Biochemist: A loop tyrosine, contacted by both antibody chains, stands out at this site on replication initiator protein A from Bacillota.

The partial target sequence is: MNDTYNNSTNHNHSNHTNHQQTEFNNDALKFQVLEELPQQLQDYLNKFEIREIRIIKSVLLKGKKSFNNAHDTYYRLEDVEFEIVSVLKRFKAMLLQKNETIEAMQGYLMQSIKAELEEIHALNMRRQNMKQHNIFNQ

The starting antibody Fv is: VH: EVQLVQSGAEVKKPGSSVKVSCKASGYDFTLARMHWVRQAPGQGLEWIGEINTNRGVTKYNQKFKDRATLTVDKSTSTAYMELSSLRSEDTAVYYCARQPFYGRSQGLDVWGQGTLVTVSS VL: DIQMTQSPSSVSASVGDRVTITCKASQSIDNWLAWYQQKPGKSPKLLIYKASTLASGVPSRFSDSGSGTDFTLTISSLQPEDFATYFCQQHYSPRLTFGGGTKVEIK

Here is the predicted structure of the unmutated complex.
């Protein structure tokens, strides 16, 4: 396993070094990084390399914090975990289609997360407004 | 007009269980978390746990995770807290309190009136 | 869990006094702190959230200062209705924790 930036090429990527002992250490480190995330995110992200997981996790947490601050909300990732996994699946598909890296596309992921939170929040606010007007509860 | 109305006081024997209800009105029940907090006589506030009322996902204070169960009934906008294997030190007032996902009230902005649970032999 | 240490445990004060209550977190909670007022036999009432924002209907004599780990609730001119117990609470972590409380009593 190589962790220097000089080995950003795929020839030193961890999928070429799946020795039994290295894989055990990577699995333990993945669990440690993932354990604070909701189960749906843990299950999906476990398929990524540790370096990729750290980047995605950082973008998710920063995006959530930025959204909550801007909208005076208190969403957590577990409140939206299914929607976020869907965003990540589309993001991964886009990376493969465009032959791009997670590192290069962090800004795109950030905007995708915030856009999804905007849609979720708009739907929730619509439901709250309808409840207060008793349109559907009469 | 947002209200949380709790079930009445209970007297229980050690080893039994109690289930306290908290009926919500005046807001969309699924757009907030419901928290449970207790206060023993003359003591401070102790967090028991929370439940996301839409998804049913719970988080518990480790002290209570083996004895507390939080549930909801969305059709009646009611949250429930069950505490099993009661001991005398569980004598306390039990509160429900909401934490909305939105707006300017990100603390526990509405509390129920409290339910006194007395555990005595 | 994030421990919240509140001091003093009680204070005796007269109407018109300035009262300060401190709350210290065992780690940074940014500004995710709330204050509650509780009168005997009543439920707690939210006063301040996000360490600076007054809840609806709370008088301007209540204020908070601080961020990170050290926070102070101030009552600028104590009124008769302010004799109560005050709790701080962090909502940075999902596992909420409260300070031990400060009882404000009439001198």
């Amino acid at each position: 396993m190589n962790d220097t930036y000089n080995n950003s090429t795929n020839h030193n990527h961890s999928n070429h070094t799946n020795h039994q002992q290295t894989e055990f250490n990577n699995d333990a480190l993945k669990f440690q990084v993932l354990e604070e995330l909701p189960q749906q995110l843990q299950d999906y992200l476990n398929k990524f390399e540790i370096r990729e997981i750290r980047i995605i996790k950082s973008v998710l947490l920063k995006g959530k914090k930025s959204f909550n601050n801007a909208h005076d909300t208190y969403y957590r990732l577990e409140d939206v975990e299914f929607e976020i996994v869907s965003v990540l699946k589309r993001f991964k598909a886009m990376l493969l289609q465009k032959n791009e890296t997670i590192e290069a596309m962090q800004g795109y992921l950030m905007q995708s997360i915030k856009a999804e939170l905007e849609e979720i929040h708009a739907l929730n606010m619509r439901r709250q407004n309808m409840k207060q007007h008793n349109i559907f509860n009469q | 007009e947002v209200q949380l109305v709790q079930s009445g006081a209970e007297v229980k024997k050690p080893g039994s269980s109690v289930k306290v209800s908290c009926k919500a009105s005046g807001y969309d029940f699924t757009l907030a978390r419901m928290h449970w907090v207790r206060q023993a006589p003359g003591q401070g506030l102790e967090w028991i746990g929370e439940i996301n009322t839409n998804r049913g996902v719970t988080k518990y204070n480790q002290k209570f995770k083996d004895r507390a169960t939080l549930t909801v009934d969305k059709s009646t906008s009611t949250a429930y807290m069950e505490l099993s294997s009661l001991r005398s030190e569980d004598t306390a007032v039990y509160y429900c309190a909401r934490q909305p996902f939105y707006g300017r009230s990100q603390g526990l902005d509405v509390w129920g009136q409290g339910t006194l649970v007395t555990v005595s032999s | 869990d994030i421990q919240m240490t509140q001091s003093p445990s009680s204070v005796s004060a007269s109407v018109g006094d300035r009262v300060t209550i401190t709350c210290k977190a065992s780690q940074s909670i940014d500004n995710w702190l709330a204050w509650y007022q509780q009168k005997p036999g009543k439920s707690p009432k939210l006063l301040i959230y996000k360490a600076s924002t007054l809840a609806s209907g709370v008088p301007s004599r209540f204020s908070d200062s601080g961020s990170g780990t050290d926070f102070t609730l101030t009552i600028s001119s104590l009124q008769p209705e302010d004799f109560a117990t005050y709790f701080c609470q962090q909502h940075y972590s999902p596992r909420l924790t409260f300070g031990g409380g400060t009882k404000v009593e009439i001198k």

How do they meet?

Structural biologist: That tyrosine is target Tyr74, numbering sequentially along each chain. Heavy Gln99, heavy Gln106 and light Trp32 lie against it, while salt bridges reach nearby target Asp72, Arg76, Glu78 and Asp79. All structures and outcomes here come from computation, not measurement.

Biochemist: What does the first trial, heavy Q99M/light P94Y, do?

Structural biologist: It ranks about level, so the start remains the parent sequence. Heavy Met99 rests on target Tyr74 as glutamine does, while light Tyr94 only grazes target Arg76, where proline packs.

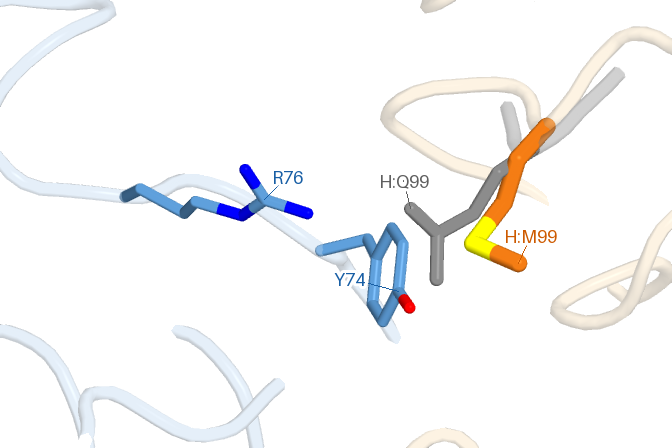
Heavy Q99M beside target Tyr74 and Arg76, with the old side chain gray, the new orange and target residues blue. In every panel, a dashed line is a polar contact in that particular model; a bond that most other predictions lack is treated as absent in the text.

Biochemist: And heavy T30Q/R104N?

Structural biologist: Predicted binding hardly changes, and neither swap stays. Heavy Thr30's hydrogen bond to target Arg127 and heavy Arg104's salt bridge to target Asp72 both disappear, suggesting they contribute little.

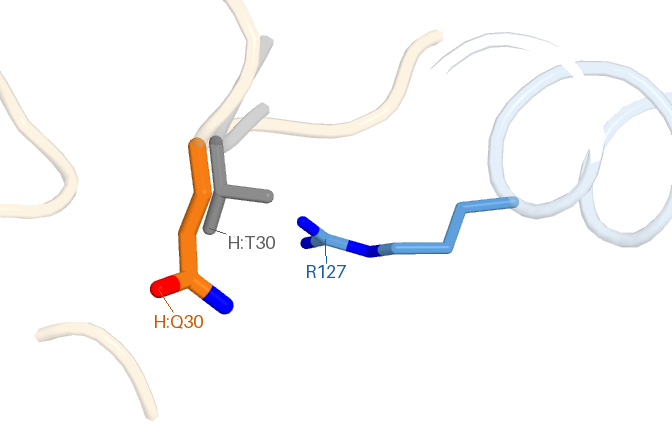
Heavy T30Q beside target Arg127.

Biochemist: What about heavy R33K/light D30A?

Structural biologist: It is predicted to bind far worse and is dropped. No reliable pose emerges. Light Asp30 only brushes target Lys65, but heavy Arg33 engages target Asp79, Arg76 and the Tyr74 backbone. Lysine may lack the breadth to do likewise.

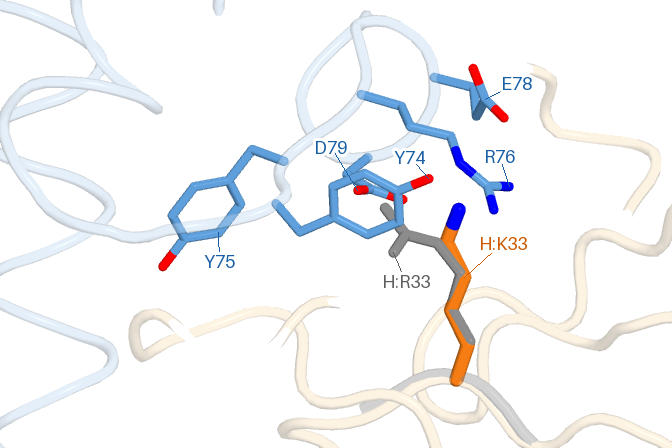
Heavy R33K overlaid on the parent pose, with target Tyr74, Arg76 and Asp79.

Biochemist: How does heavy Q106G/light P94V fare?

Structural biologist: It ranks higher and becomes the parent sequence. Heavy Gly106 gives up most of glutamine's contact with target Tyr74, light Val94 keeps the packing on target Arg76, and heavy Ser105 gains a hydrogen bond to target Thr73's backbone. Glycine may let the loop resettle, though either swap could be responsible.

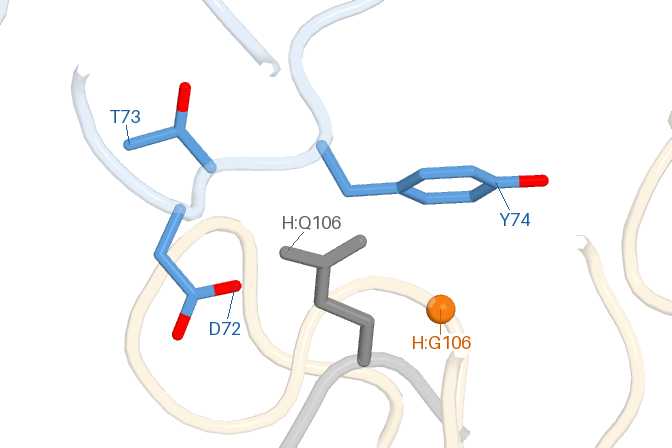
Heavy Q106G near target Asp72, Thr73 and Tyr74.

Biochemist: What comes of heavy D28I/Y102I?

Structural biologist: The pair is expected to enhance affinity and is carried forward. Heavy Ile28 trades a salt bridge and a backbone hydrogen bond for packing along target Arg127, Gln128 and Lys131. Heavy Ile102 loses tyrosine's contacts with target Gln128, keeps Met125 and adds His121 and Asn124. Nonpolar contact seems to suit this helix, even though light Lys50 loses its bridge to target Asp72.

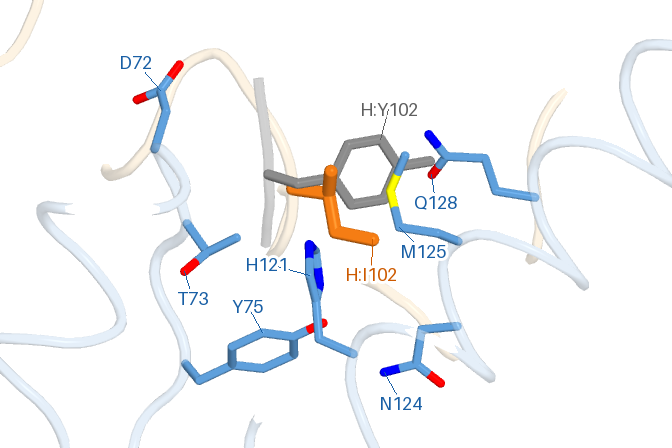
Heavy Y102I near target His121, Asn124, Met125 and Gln128.

Biochemist: And heavy I28R/I102S?

Structural biologist: That is a far poorer predicted binder, so both isoleucines stay. Heavy Arg28 packs only against target Arg127, and heavy Ser102 leaves the helix for target Thr73. Lost nonpolar contact probably hurts, as may placing arginine among positive charges.

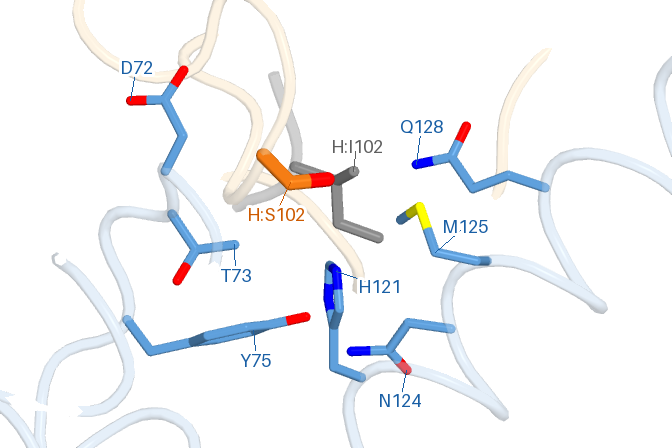
Heavy I102S near target Thr73, His121, Asn124 and Met125.

Biochemist: What about heavy R55L/light W32Y?

Structural biologist: It ranks far lower and is set aside. Heavy Leu55 still meets target Phe82 but cannot make arginine's hydrogen bond to target Asp79's backbone. Light Tyr32 stays against target Tyr74, yet heavy Gln99 and light His91 lose hold of that residue, perhaps because the smaller ring supports it differently.

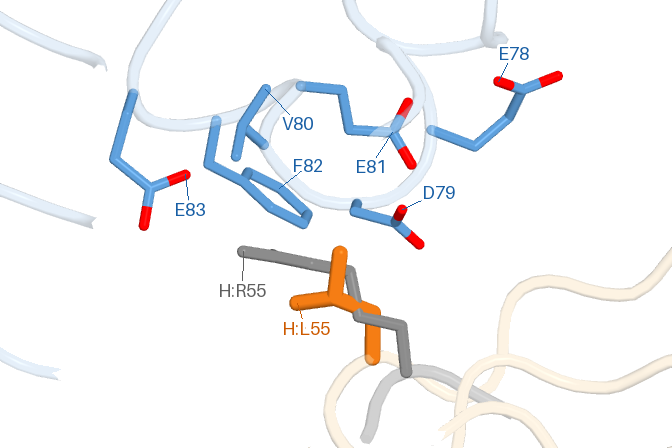
Heavy R55L near target Asp79 and Phe82.

Biochemist: How does heavy E50A/light V94Q do?

Structural biologist: It comes out far behind in the prediction and is discarded. Its placement is uncertain, but in the parent sequence heavy Glu50 pairs with target Arg76 and light Val94 leans on it. Disturbing both partners plausibly explains the fall.

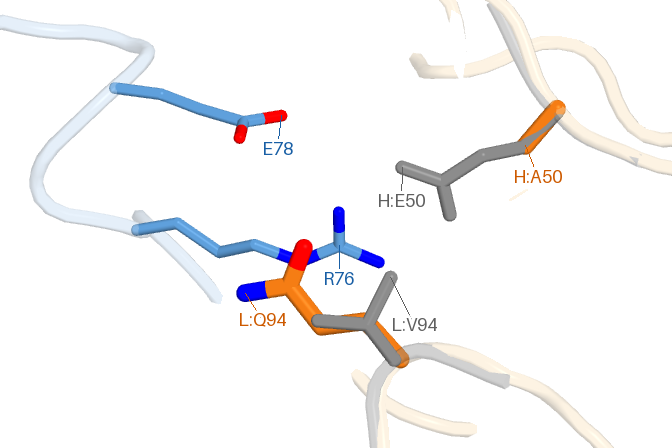
Heavy E50A/light V94Q overlaid on the parent pose, with target Arg76 and Glu78.

Biochemist: And heavy R33Y/P100W?

Structural biologist: This trial is predicted to bind better and becomes the parent sequence. Heavy Tyr33 replaces arginine's salt bridge to target Asp79 with packing and hydrogen bonds to both Glu78 and Asp79, and lies against target Arg76 without charge repulsion. Heavy Trp100 reaches target Gln128, whereas proline merely skims target Tyr74. Either swap could supply the gain.

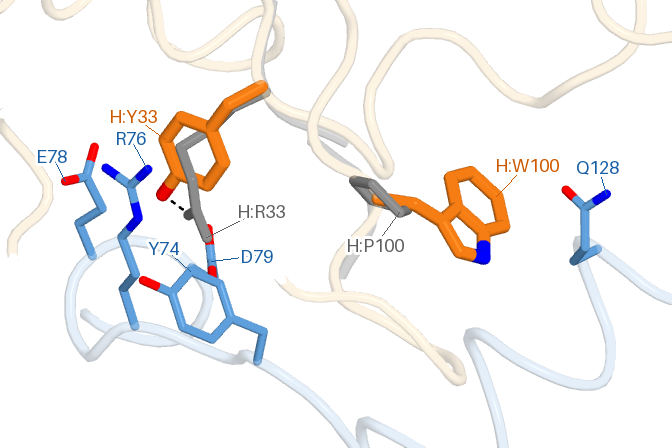
Heavy R33Y/P100W with target Tyr74, Arg76, Glu78, Asp79 and Gln128.

Biochemist: What does heavy I28E/Y33W do?

Structural biologist: Expected affinity is about the same, so the parent sequence stands. Heavy Glu28 exchanges packing for a salt bridge to target Arg127 and a backbone hydrogen bond to Gln128. Heavy Trp33 still covers target Arg76 and Glu78 and bonds to Asp79, suggesting another aromatic ring can serve.

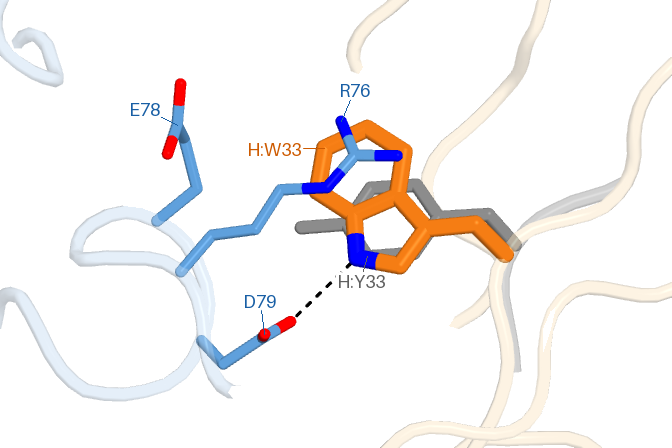
Heavy Y33W near target Arg76, Glu78 and Asp79.

Biochemist: And heavy Y33D/I102H?

Structural biologist: These swaps are expected to reduce affinity sharply, and neither is kept. Without a dependable pose, I can only infer that target Glu78 and Asp79 repel heavy Asp33, while heavy His102 poorly replaces isoleucine against target Tyr75 and Met125.

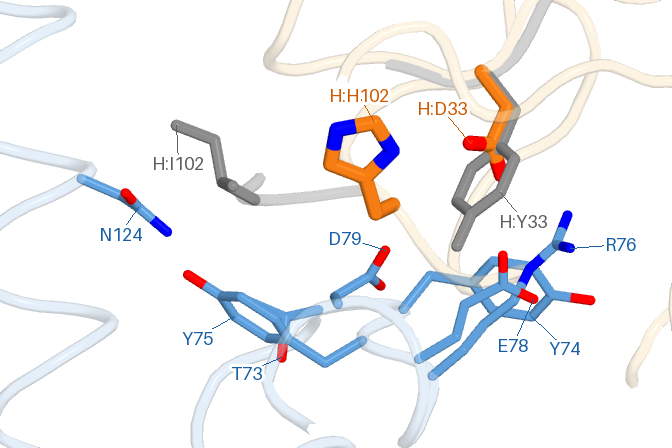
Heavy Y33D/I102H overlaid on the parent pose, with target Tyr75, Glu78, Asp79 and Asn124.

Biochemist: How about heavy Y33R/R104P?

Structural biologist: It roughly ties in the prediction, leaving the parent sequence unchanged. Heavy Arg33 loses tyrosine's contacts with target Glu78 but regains the Asp79 salt bridge, and heavy Pro104 packs against target Asp72, which arginine scarcely reaches. Tyrosine may therefore not be essential at heavy 33.

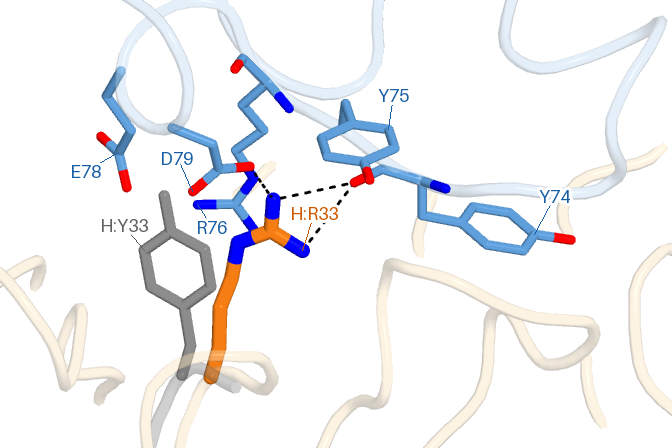
Heavy Y33R near target Tyr74, Arg76, Glu78 and Asp79.

Biochemist: What happens with heavy I28F/Y33N?

Structural biologist: It ranks much lower and is dropped. Heavy Phe28 preserves the packing on target Arg127 and Lys131, but heavy Asn33 retains only a hydrogen bond to target Asp79. The missing tyrosine ring is the likelier cause.

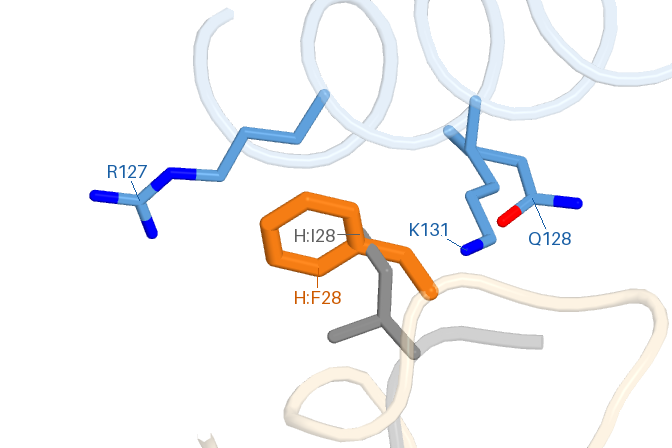
Heavy I28F near target Arg127, Gln128 and Lys131.

Biochemist: And light S93A/V94L?

Structural biologist: It is a comparable predicted binder and is not adopted. Light Ala93 just brushes target Met1, where serine has no stable contact, and light Leu94 loses valine's packing on target Arg76, which appears dispensable.

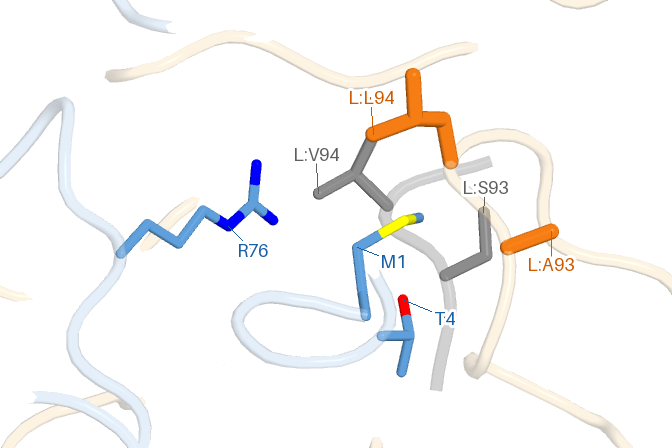
Light S93A/V94L with target Met1, Thr4 and Arg76.

Biochemist: What of heavy Q99I/I102T?

Structural biologist: It is predicted to bind much worse, so the parent sequence holds. Heavy Ile99 still meets target Tyr74 but lacks glutamine's hydrogen bond to Arg76. Heavy Thr102 only skims target Tyr75, Asn124 and Met125, probably being too small and polar to replace isoleucine.

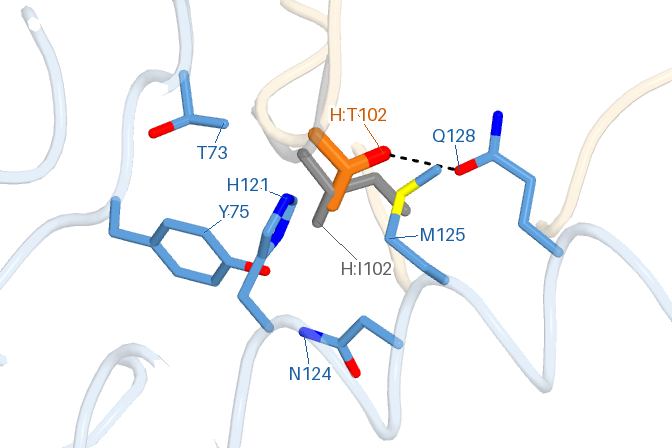
Heavy I102T near target Tyr75, Asn124 and Met125.

Biochemist: And heavy Y27E/I102Q?

Structural biologist: The prediction puts it far behind, and it is discarded with no trustworthy pose. Heavy Tyr27 hardly contacts target Gln128 and Lys131, so losing heavy Ile102's packing seems the likelier cause, although the tyrosine might support its own loop.

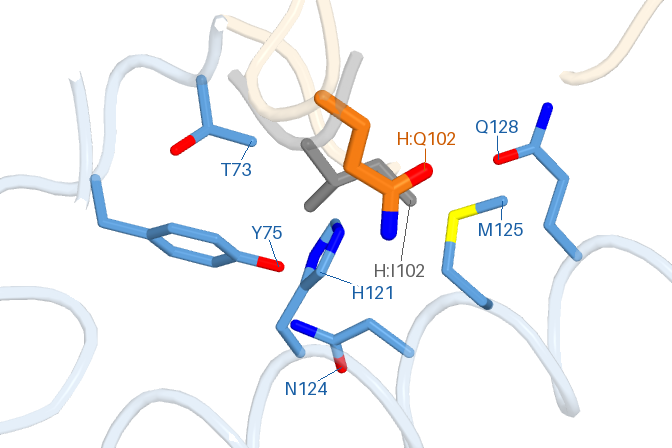
Heavy I102Q near target Tyr75, Asn124 and Met125.

Biochemist: Which design ranks highest overall?

Structural biologist: The one carrying heavy D28I/R33Y/P100W/Y102I/Q106G and light P94V. It is predicted to bind far better than the start, with moderate confidence in the modelled interface.

Its sequence is: VH: EVQLVQSGAEVKKPGSSVKVSCKASGYIFTLAYMHWVRQAPGQGLEWIGEINTNRGVTKYNQKFKDRATLTVDKSTSTAYMELSSLRSEDTAVYYCARQWFIGRSGGLDVWGQGTLVTVSS VL: DIQMTQSPSSVSASVGDRVTITCKASQSIDNWLAWYQQKPGKSPKLLIYKASTLASGVPSRFSDSGSGTDFTLTISSLQPEDFATYFCQQHYSVRLTFGGGTKVEIK

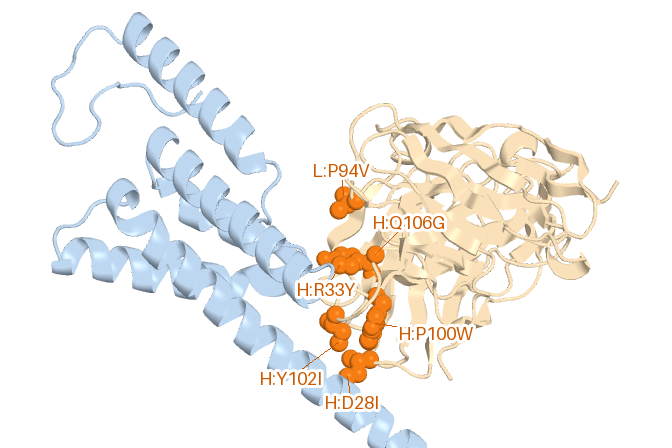
The final complex, with the target pale blue, the binder pale orange and side chains that differ from the start as orange spheres.

Biochemist: What does this target want from a binder?

Structural biologist: The predictions favor surrounding target Tyr74 with light Trp32, light His91, heavy Gln99 and heavy Phe101, through packing and backbone hydrogen bonds. They favor opposite charges nearby: heavy Glu50 for target Arg76, heavy Lys59 for target Glu78 and heavy Arg55 for target Glu81. Heavy 33 suits a large side chain with a flat, hydrogen-bonding group, such as tyrosine, tryptophan or arginine. Along the target helix, they favor nonpolar bulk from heavy Ile102 and Trp100, while heavy 28 accepts isoleucine or glutamate.

The swaps came in pairs, so individual effects remain inferences. Still, the predictions argue against lysine, aspartate or asparagine at heavy 33, against serine, threonine, histidine or glutamine at heavy 102, and against stripping the polar contacts from heavy 50 and 55.